# Reading a nanobody interface on a RidA family protein

The surface this nanobody covers is mostly loops: a stretch near the target's N-terminus, an exposed segment carrying a tyrosine and acidic residues, and a loop near the C-terminus. One face of a helix completes the site. The target is a RidA family protein from Micrococcaceae.

Target sequence: MYETSLHPYSEIRIAEGGTAYVSGVLPYKEDGSIDRDFETAPQRILDVLGQRLEGQGMSLQDVIKTTVFVTDISWRDAMNEAYLATFTSPMPTRTIVEVRALPQNSPVEIEAIAWKKENS

Starting nanobody: QVQLQESGGGLVQAGGSLRLSCAAAGRTSGIFIMGWFRQAPGKEREFVGTMWLFPGRTYYADSVKGRFIISRDNAKNTVYLQMNSLKPEDTAVYYCAAVDEDEGGDDSYAYWGQGTQVTVSS

Structure prediction before any mutation:
Amino acid sequence: MYETSLHPYSEIRIAEGGTAYVSGVLPYKEDGSIDRDFETAPQRILDVLGQRLEGQGMSLQDVIKTTVFVTDISWRDAMNEAYLATFTSPMPTRTIVEVRALPQNSPVEIEAIAWKKENS
Amino acid sequence: QVQLQESGGGLVQAGGSLRLSCAAAGRTSGIFIMGWFRQAPGKEREFVGTMWLFPGRTYYADSVKGRFIISRDNAKNTVYLQMNSLKPEDTAVYYCAAVDEDEGGDDSYAYWGQGTQVTVSS
């Protein structure tokens, strides 16, 4: 498929020691469209993040830091609810910030750092 | 600038099978979802299925689930739609499309093929 395509950035980079740096994800629905619904997009974007990590043998439980970009800061409470449904203590660290625009006019984007000890 | 080209359409009797191909060419960096859509005369274009290229997960519309299978050939830059147990209701122009994280506005699908006709006779 597109395995050898030149790409201007990595979707995930794994540093020595097992730290993963995950490029921002958007709340894609199964059909590839962006979920713009206040009630569903917060959970969906976390699920997309989990799928991105799955490709590297990691999961949402390995996430230690997230940065959340929203186009409307009133989404913070909905993001909090999604976090509580998704993560357990210790929770990932988080910054959430309102921005003027996101790719594809998405209401939310999340980038993440995850860590899992590399196996030998 | 990605070009998508469908092939494999044609006339088939009900209960038969067809395999469509979608070949991608050009600057394919950033593409991570490939979708199949269809449009029958006088109807709106409808979702058929997607493949999320990483990790290779597929999703299908309820109307085709269990009958259609999306697969890929990593060596050929090609995604396939295997259509089994075809019904007259599957008659449509079939399109492949691609989501590029760096392109597209309100519509996440930035690239579309020209379409290939599938006709299922009763």

Residues are numbered sequentially along each chain, not by an antibody scheme. All structures and binding changes here are computational predictions, not observations. Each trial alters the binder and is compared with the template, the best design so far.

## Trial 1: F54I + E103Y

The binder's F54, in CDR2, rests against target G55, while its E103, in CDR3, only grazes target Q104. The complex bearing F54I + E103Y is predicted to be tighter than with the starting design.

I54 brushes target Q51 and G55, Y103 hydrogen-bonds through its backbone to target Q104, and binder R57 gains a hydrogen bond to target Q51. Neither change can be credited alone. Both enter the template.

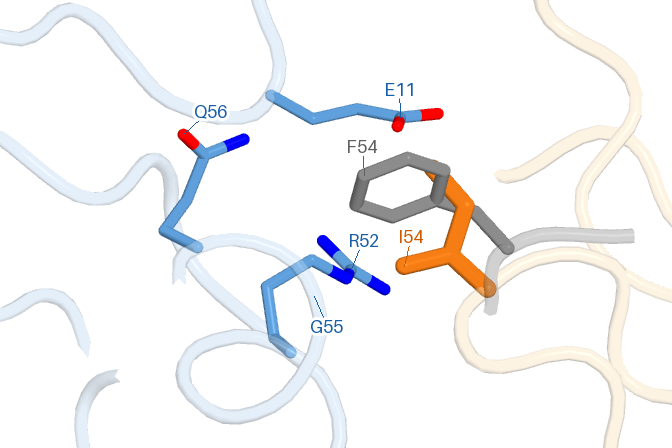
F54I beside target E11, R52, G55 and Q56, with the old side chain gray, the new one orange and target residues blue. Throughout, dashed lines are the polar contacts of just the one model drawn; the description keeps to bonds found in a majority of the models.

## Trial 2: Y109F

The binder's Y109, in CDR3, lies against target D31 and G32 and hydrogen-bonds to the D31 backbone. Introducing Y109F is expected to lower binding.

F109 covers the same residues but loses the hydrogen bond. Phenylalanine is tyrosine without its hydroxyl, so that group probably helps anchor the target loop. Y109 stays.

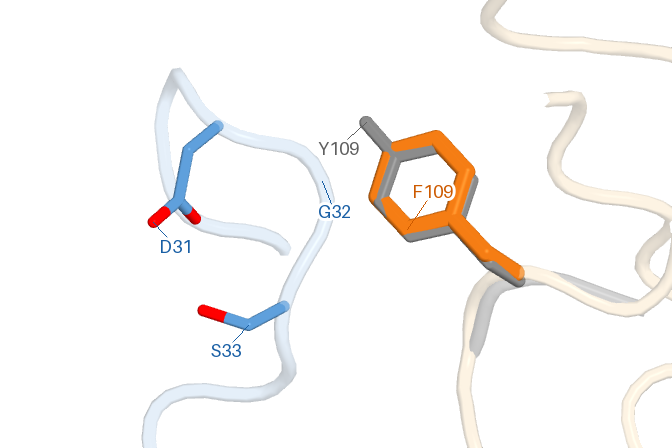
Y109F with target D31, G32 and S33.

## Trial 3: T28H

The binder's T28, in CDR1, hydrogen-bonds to target E3. In the model, T28H pushes binding neither up nor down.

H28 leans on target L6 instead. Trading one peripheral contact for another seems to cost little, and the template keeps T28.

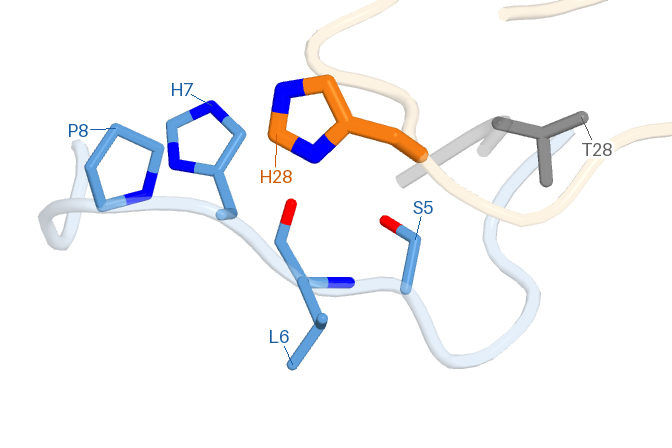
T28H near target S5, L6, H7 and P8, with the old binder laid onto the new pose.

## Trial 4: W52H

The binder's W52, in CDR2, contacts target Y28, E30, V48 and Q51 and hydrogen-bonds to the E30 backbone. After W52H, predicted affinity is about level with the template's.

H52 keeps only the E30 contact and its hydrogen bond. Histidine, like tryptophan, offers a ring NH, which may matter more here than broad coverage. W52 stays.

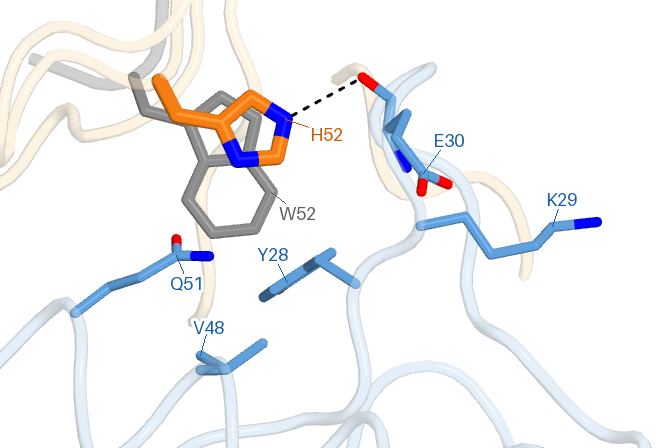
W52H among target Y28, K29, E30, V48 and Q51.

## Trial 5: F32L

The binder's F32, in CDR1, sits against target Y28 and R52. On the computed evidence, F32L seems to help binding.

L32 touches target E11 and Y28, while binder I54 gains contact with target R52 and binder D102 hydrogen-bonds to target Y9. A smaller side chain may let the neighboring loops settle better. F32L joins the template.

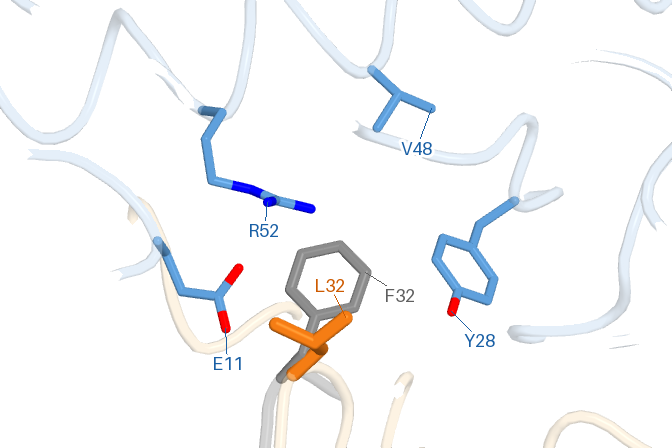
F32L with target E11, Y28, V48 and R52.

## Trial 6: Y109K

The binder's Y109 covers target D31 and G32 and bonds to the D31 backbone. The complex bearing Y109K is predicted to be far looser than with the template.

The model cannot place this binder reliably, so its contacts are unknown. Lysine might seem a natural partner for an aspartate, but it probably cannot replace a flat ring and a well-placed hydroxyl. The change is dropped.

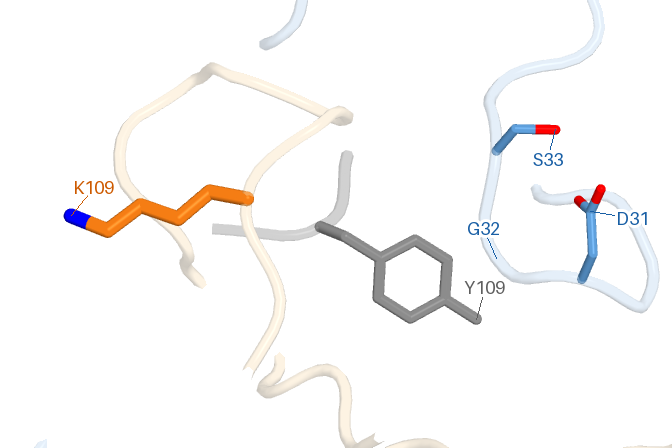
Y109K with target D31, G32 and S33.

## Trial 7: W52Y

The binder's W52 spans target Y28, E30, V48 and Q51, with a hydrogen bond to the E30 backbone. Introducing W52Y should lower binding, according to the model.

Y52 touches target Y28 and bonds to the backbones of target Y28 and K29 instead. Tryptophan and histidine both reach the E30 backbone, so losing that particular bond may explain the drop. W52 remains.

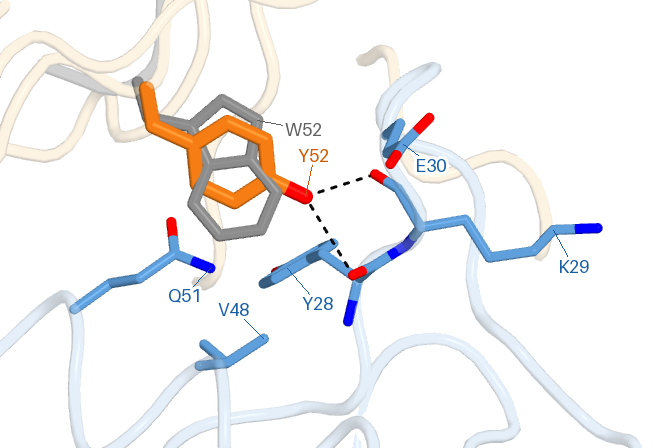
W52Y among target Y28, K29, E30, V48 and Q51.

## Trial 8: D106E

The binder's D106, in CDR3, hydrogen-bonds to target N105 and, through its own backbone, to target R36. D106E moves predicted binding essentially nowhere.

The longer E106 keeps the backbone bond but loses the one to N105, which therefore looks dispensable. The template is unchanged.

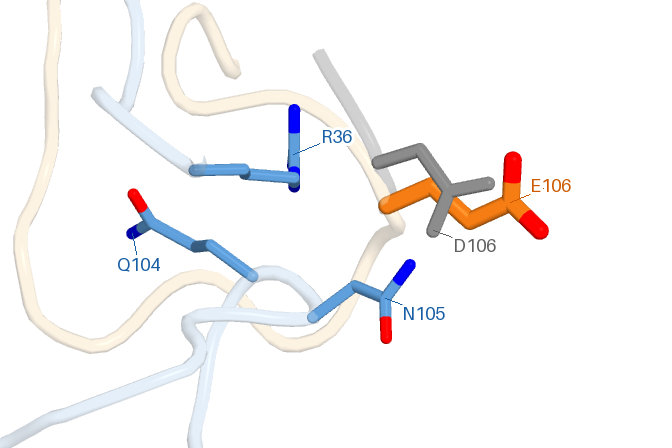
D106E with target R36, Q104 and N105.

## Trial 9: I33V + I54L

The binder's I33, in CDR1, rests on target Y28, and its I54 meets target E11 and R52. After I33V + I54L, the model shows a large loss in affinity.

V33 has no lasting contact with the target, and L54 only skims target E11. Binder W52 also loses its bond to the target E30 backbone and its contacts with V48 and Q51. These small changes may unseat that neighbor, though the blame cannot be divided between them. Neither is kept.

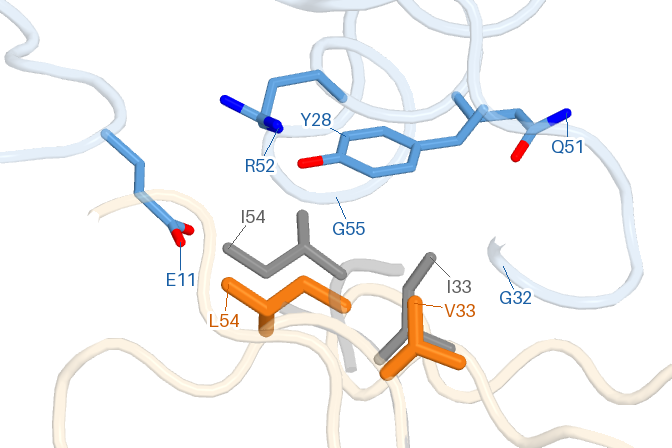
I33V + I54L with target E11, Y28, G32, Q51, R52 and G55.

## Trial 10: G105Q

The binder's G105, in CDR3, makes only glancing contact with target Q104. G105Q looks binding-neutral in the prediction.

Q105 engages the target no more than glycine does, so the added side chain probably faces solvent. G105 stays.

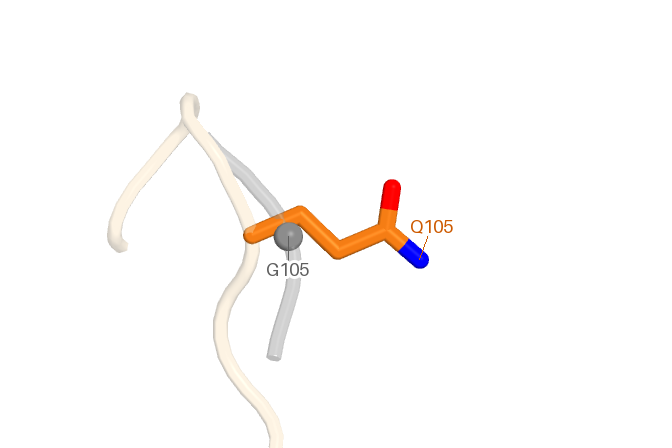
G105Q, with no target residue close enough to be drawn.

## Trial 11: L32T

The binder's L32 contacts target E11 and Y28. The modelled complex bearing L32T is about as tight as with the template.

T32 keeps E11 but leaves target Y28, which binder E101 now touches. Since threonine matches leucine, the earlier gain may owe more to removing phenylalanine's bulk than to leucine's hydrophobicity. L32 is retained.

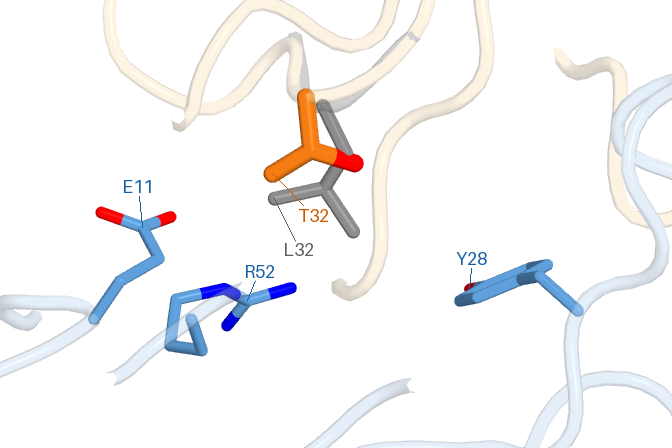
L32T with target E11, Y28 and R52.

## Trial 12: I54S

The binder's I54 lies against target E11 and R52. Introducing I54S is expected to leave binding intact.

S54 only brushes target Q51, R52 and G55, so a large hydrophobic group seems unnecessary here. That casts some suspicion on I33V in trial 9, although leucine at 54 could cause trouble of its own. I54 stays.

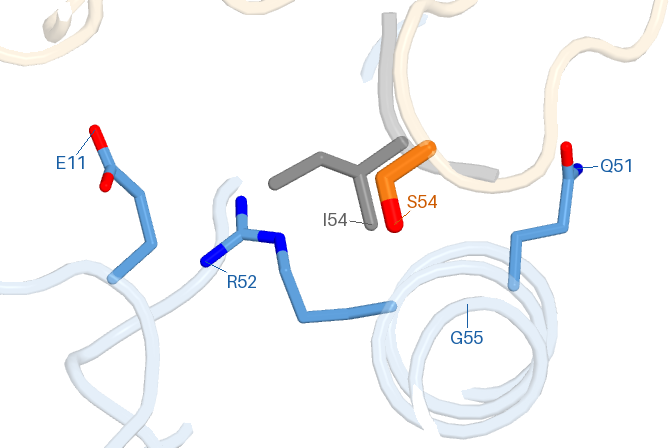
I54S with target E11, Q51, R52 and G55.

## Trial 13: Y59F

The binder's Y59, in CDR2, lies along target E30 and hydrogen-bonds to target Q51. Y59F shifts computed binding in neither direction.

F59 keeps the E30 contact and gives up the bond. Unlike the hydroxyl of binder Y109, this one appears optional. The template keeps Y59.

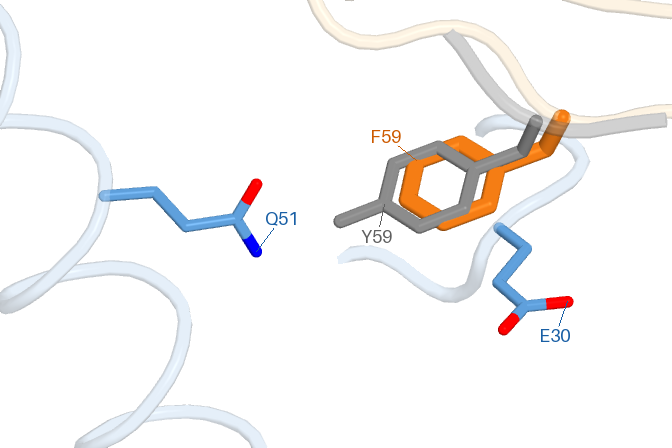
Y59F with target E30 and Q51.

## Trial 14: Y59L

Here the binder's Y59, with its ring on target E30 and its hydroxyl at target Q51, gives way to an aliphatic residue. After Y59L, predicted affinity falls far below the template's.

No trustworthy bound arrangement emerges. Because phenylalanine is tolerated, the likely requirement is a flat aromatic ring rather than hydrophobicity alone. The change is discarded.

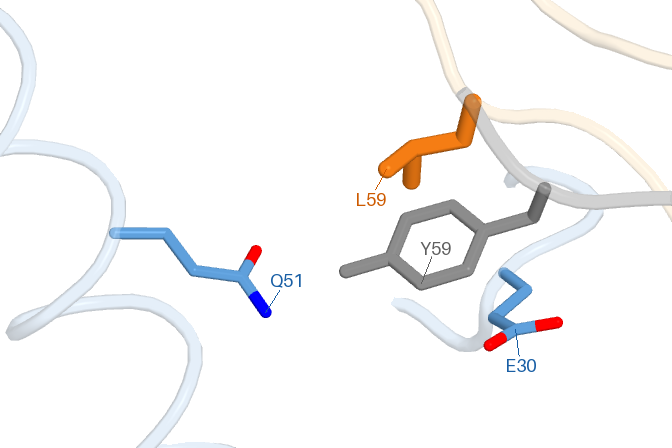
Y59L with target E30 and Q51.

## Trial 15: Y59E

The binder's Y59, partner to target E30 and Q51, now becomes an acid. In the prediction, Y59E seems to hurt binding badly.

E59 still touches target E30 but loses the Q51 bond, and binder W52 loses its bond to the E30 backbone. The missing ring probably matters, as with leucine, and placing like charges together may add to the cost. Y59 stays.

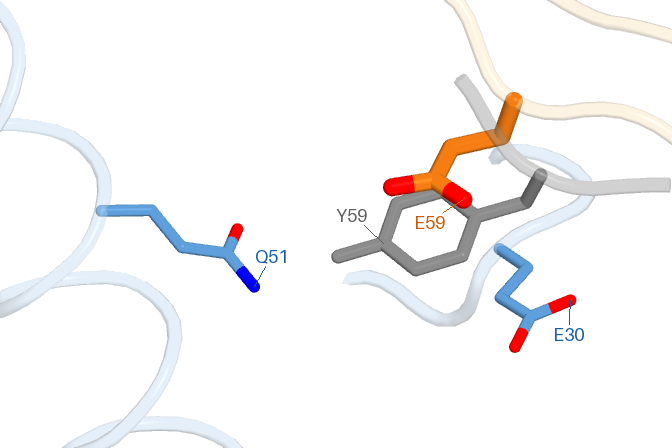
Y59E with target E30 and Q51.

## Trial 16: D102G

The binder's D102, in CDR3, touches target Y9 and hydrogen-bonds to it. The complex bearing D102G is predicted to be tighter than with the template.

G102 bonds to Y9 through its backbone. Binder D100 and E101 gain hydrogen bonds to target H7 and Y28, respectively, and binder R27 meets target H7. Glycine's flexibility may let CDR3 fit more closely, and removing a charge from this acidic loop could also help. D102G joins the template.

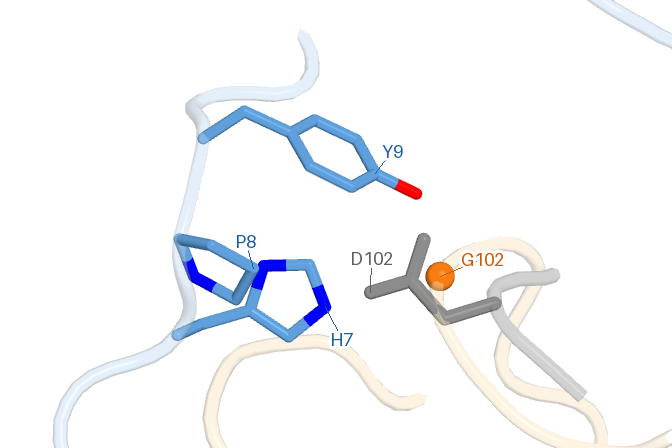
D102G with target H7, P8 and Y9.

## What this target wants from a binder

The best design carries F32L + F54I + D102G + E103Y. It is predicted to bind far better than the starting nanobody, with a confidently modelled interface.

Final nanobody: QVQLQESGGGLVQAGGSLRLSCAAAGRTSGILIMGWFRQAPGKEREFVGTMWLIPGRTYYADSVKGRFIISRDNAKNTVYLQMNSLKPEDTAVYYCAAVDEGYGGDDSYAYWGQGTQVTVSS

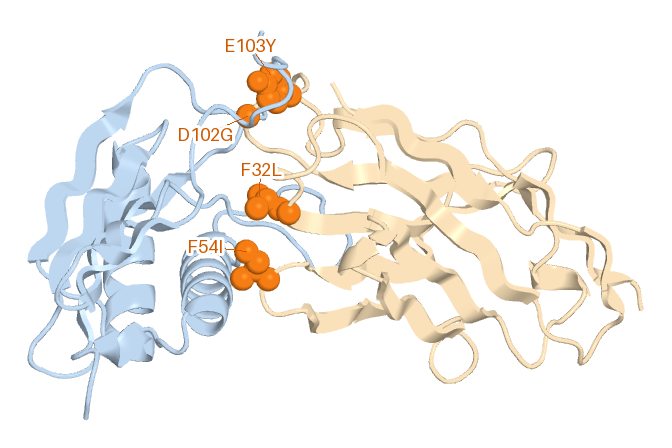
The whole final complex, with the target pale blue, the binder pale orange and side chains that differ from the start as orange spheres.

The predictions favor a firm hold on the target loop from Y28 to G32. On the binder, that means tyrosine at 109 to bond to the target D31 backbone, an aromatic ring at 59 against target E30, and tryptophan or histidine at 52 to reach the E30 backbone. Binder I33, against target Y28, is prudent to keep, although it is never changed alone.

The predictions also favor leucine or threonine over phenylalanine at binder position 32, and glycine over aspartate at 102, beside target Y9. Binder positions 28, 105 and 106 tolerate the alternatives tried, and 54 accepts serine as well as isoleucine.

The changes to avoid, by the same predictions, are leucine or glutamate at binder position 59, lysine or phenylalanine at 109, tyrosine at 52, and the pair I33V + I54L. Around this acidic target loop, ring shape and bonds to the backbone appear to count for more than simply supplying an opposite charge.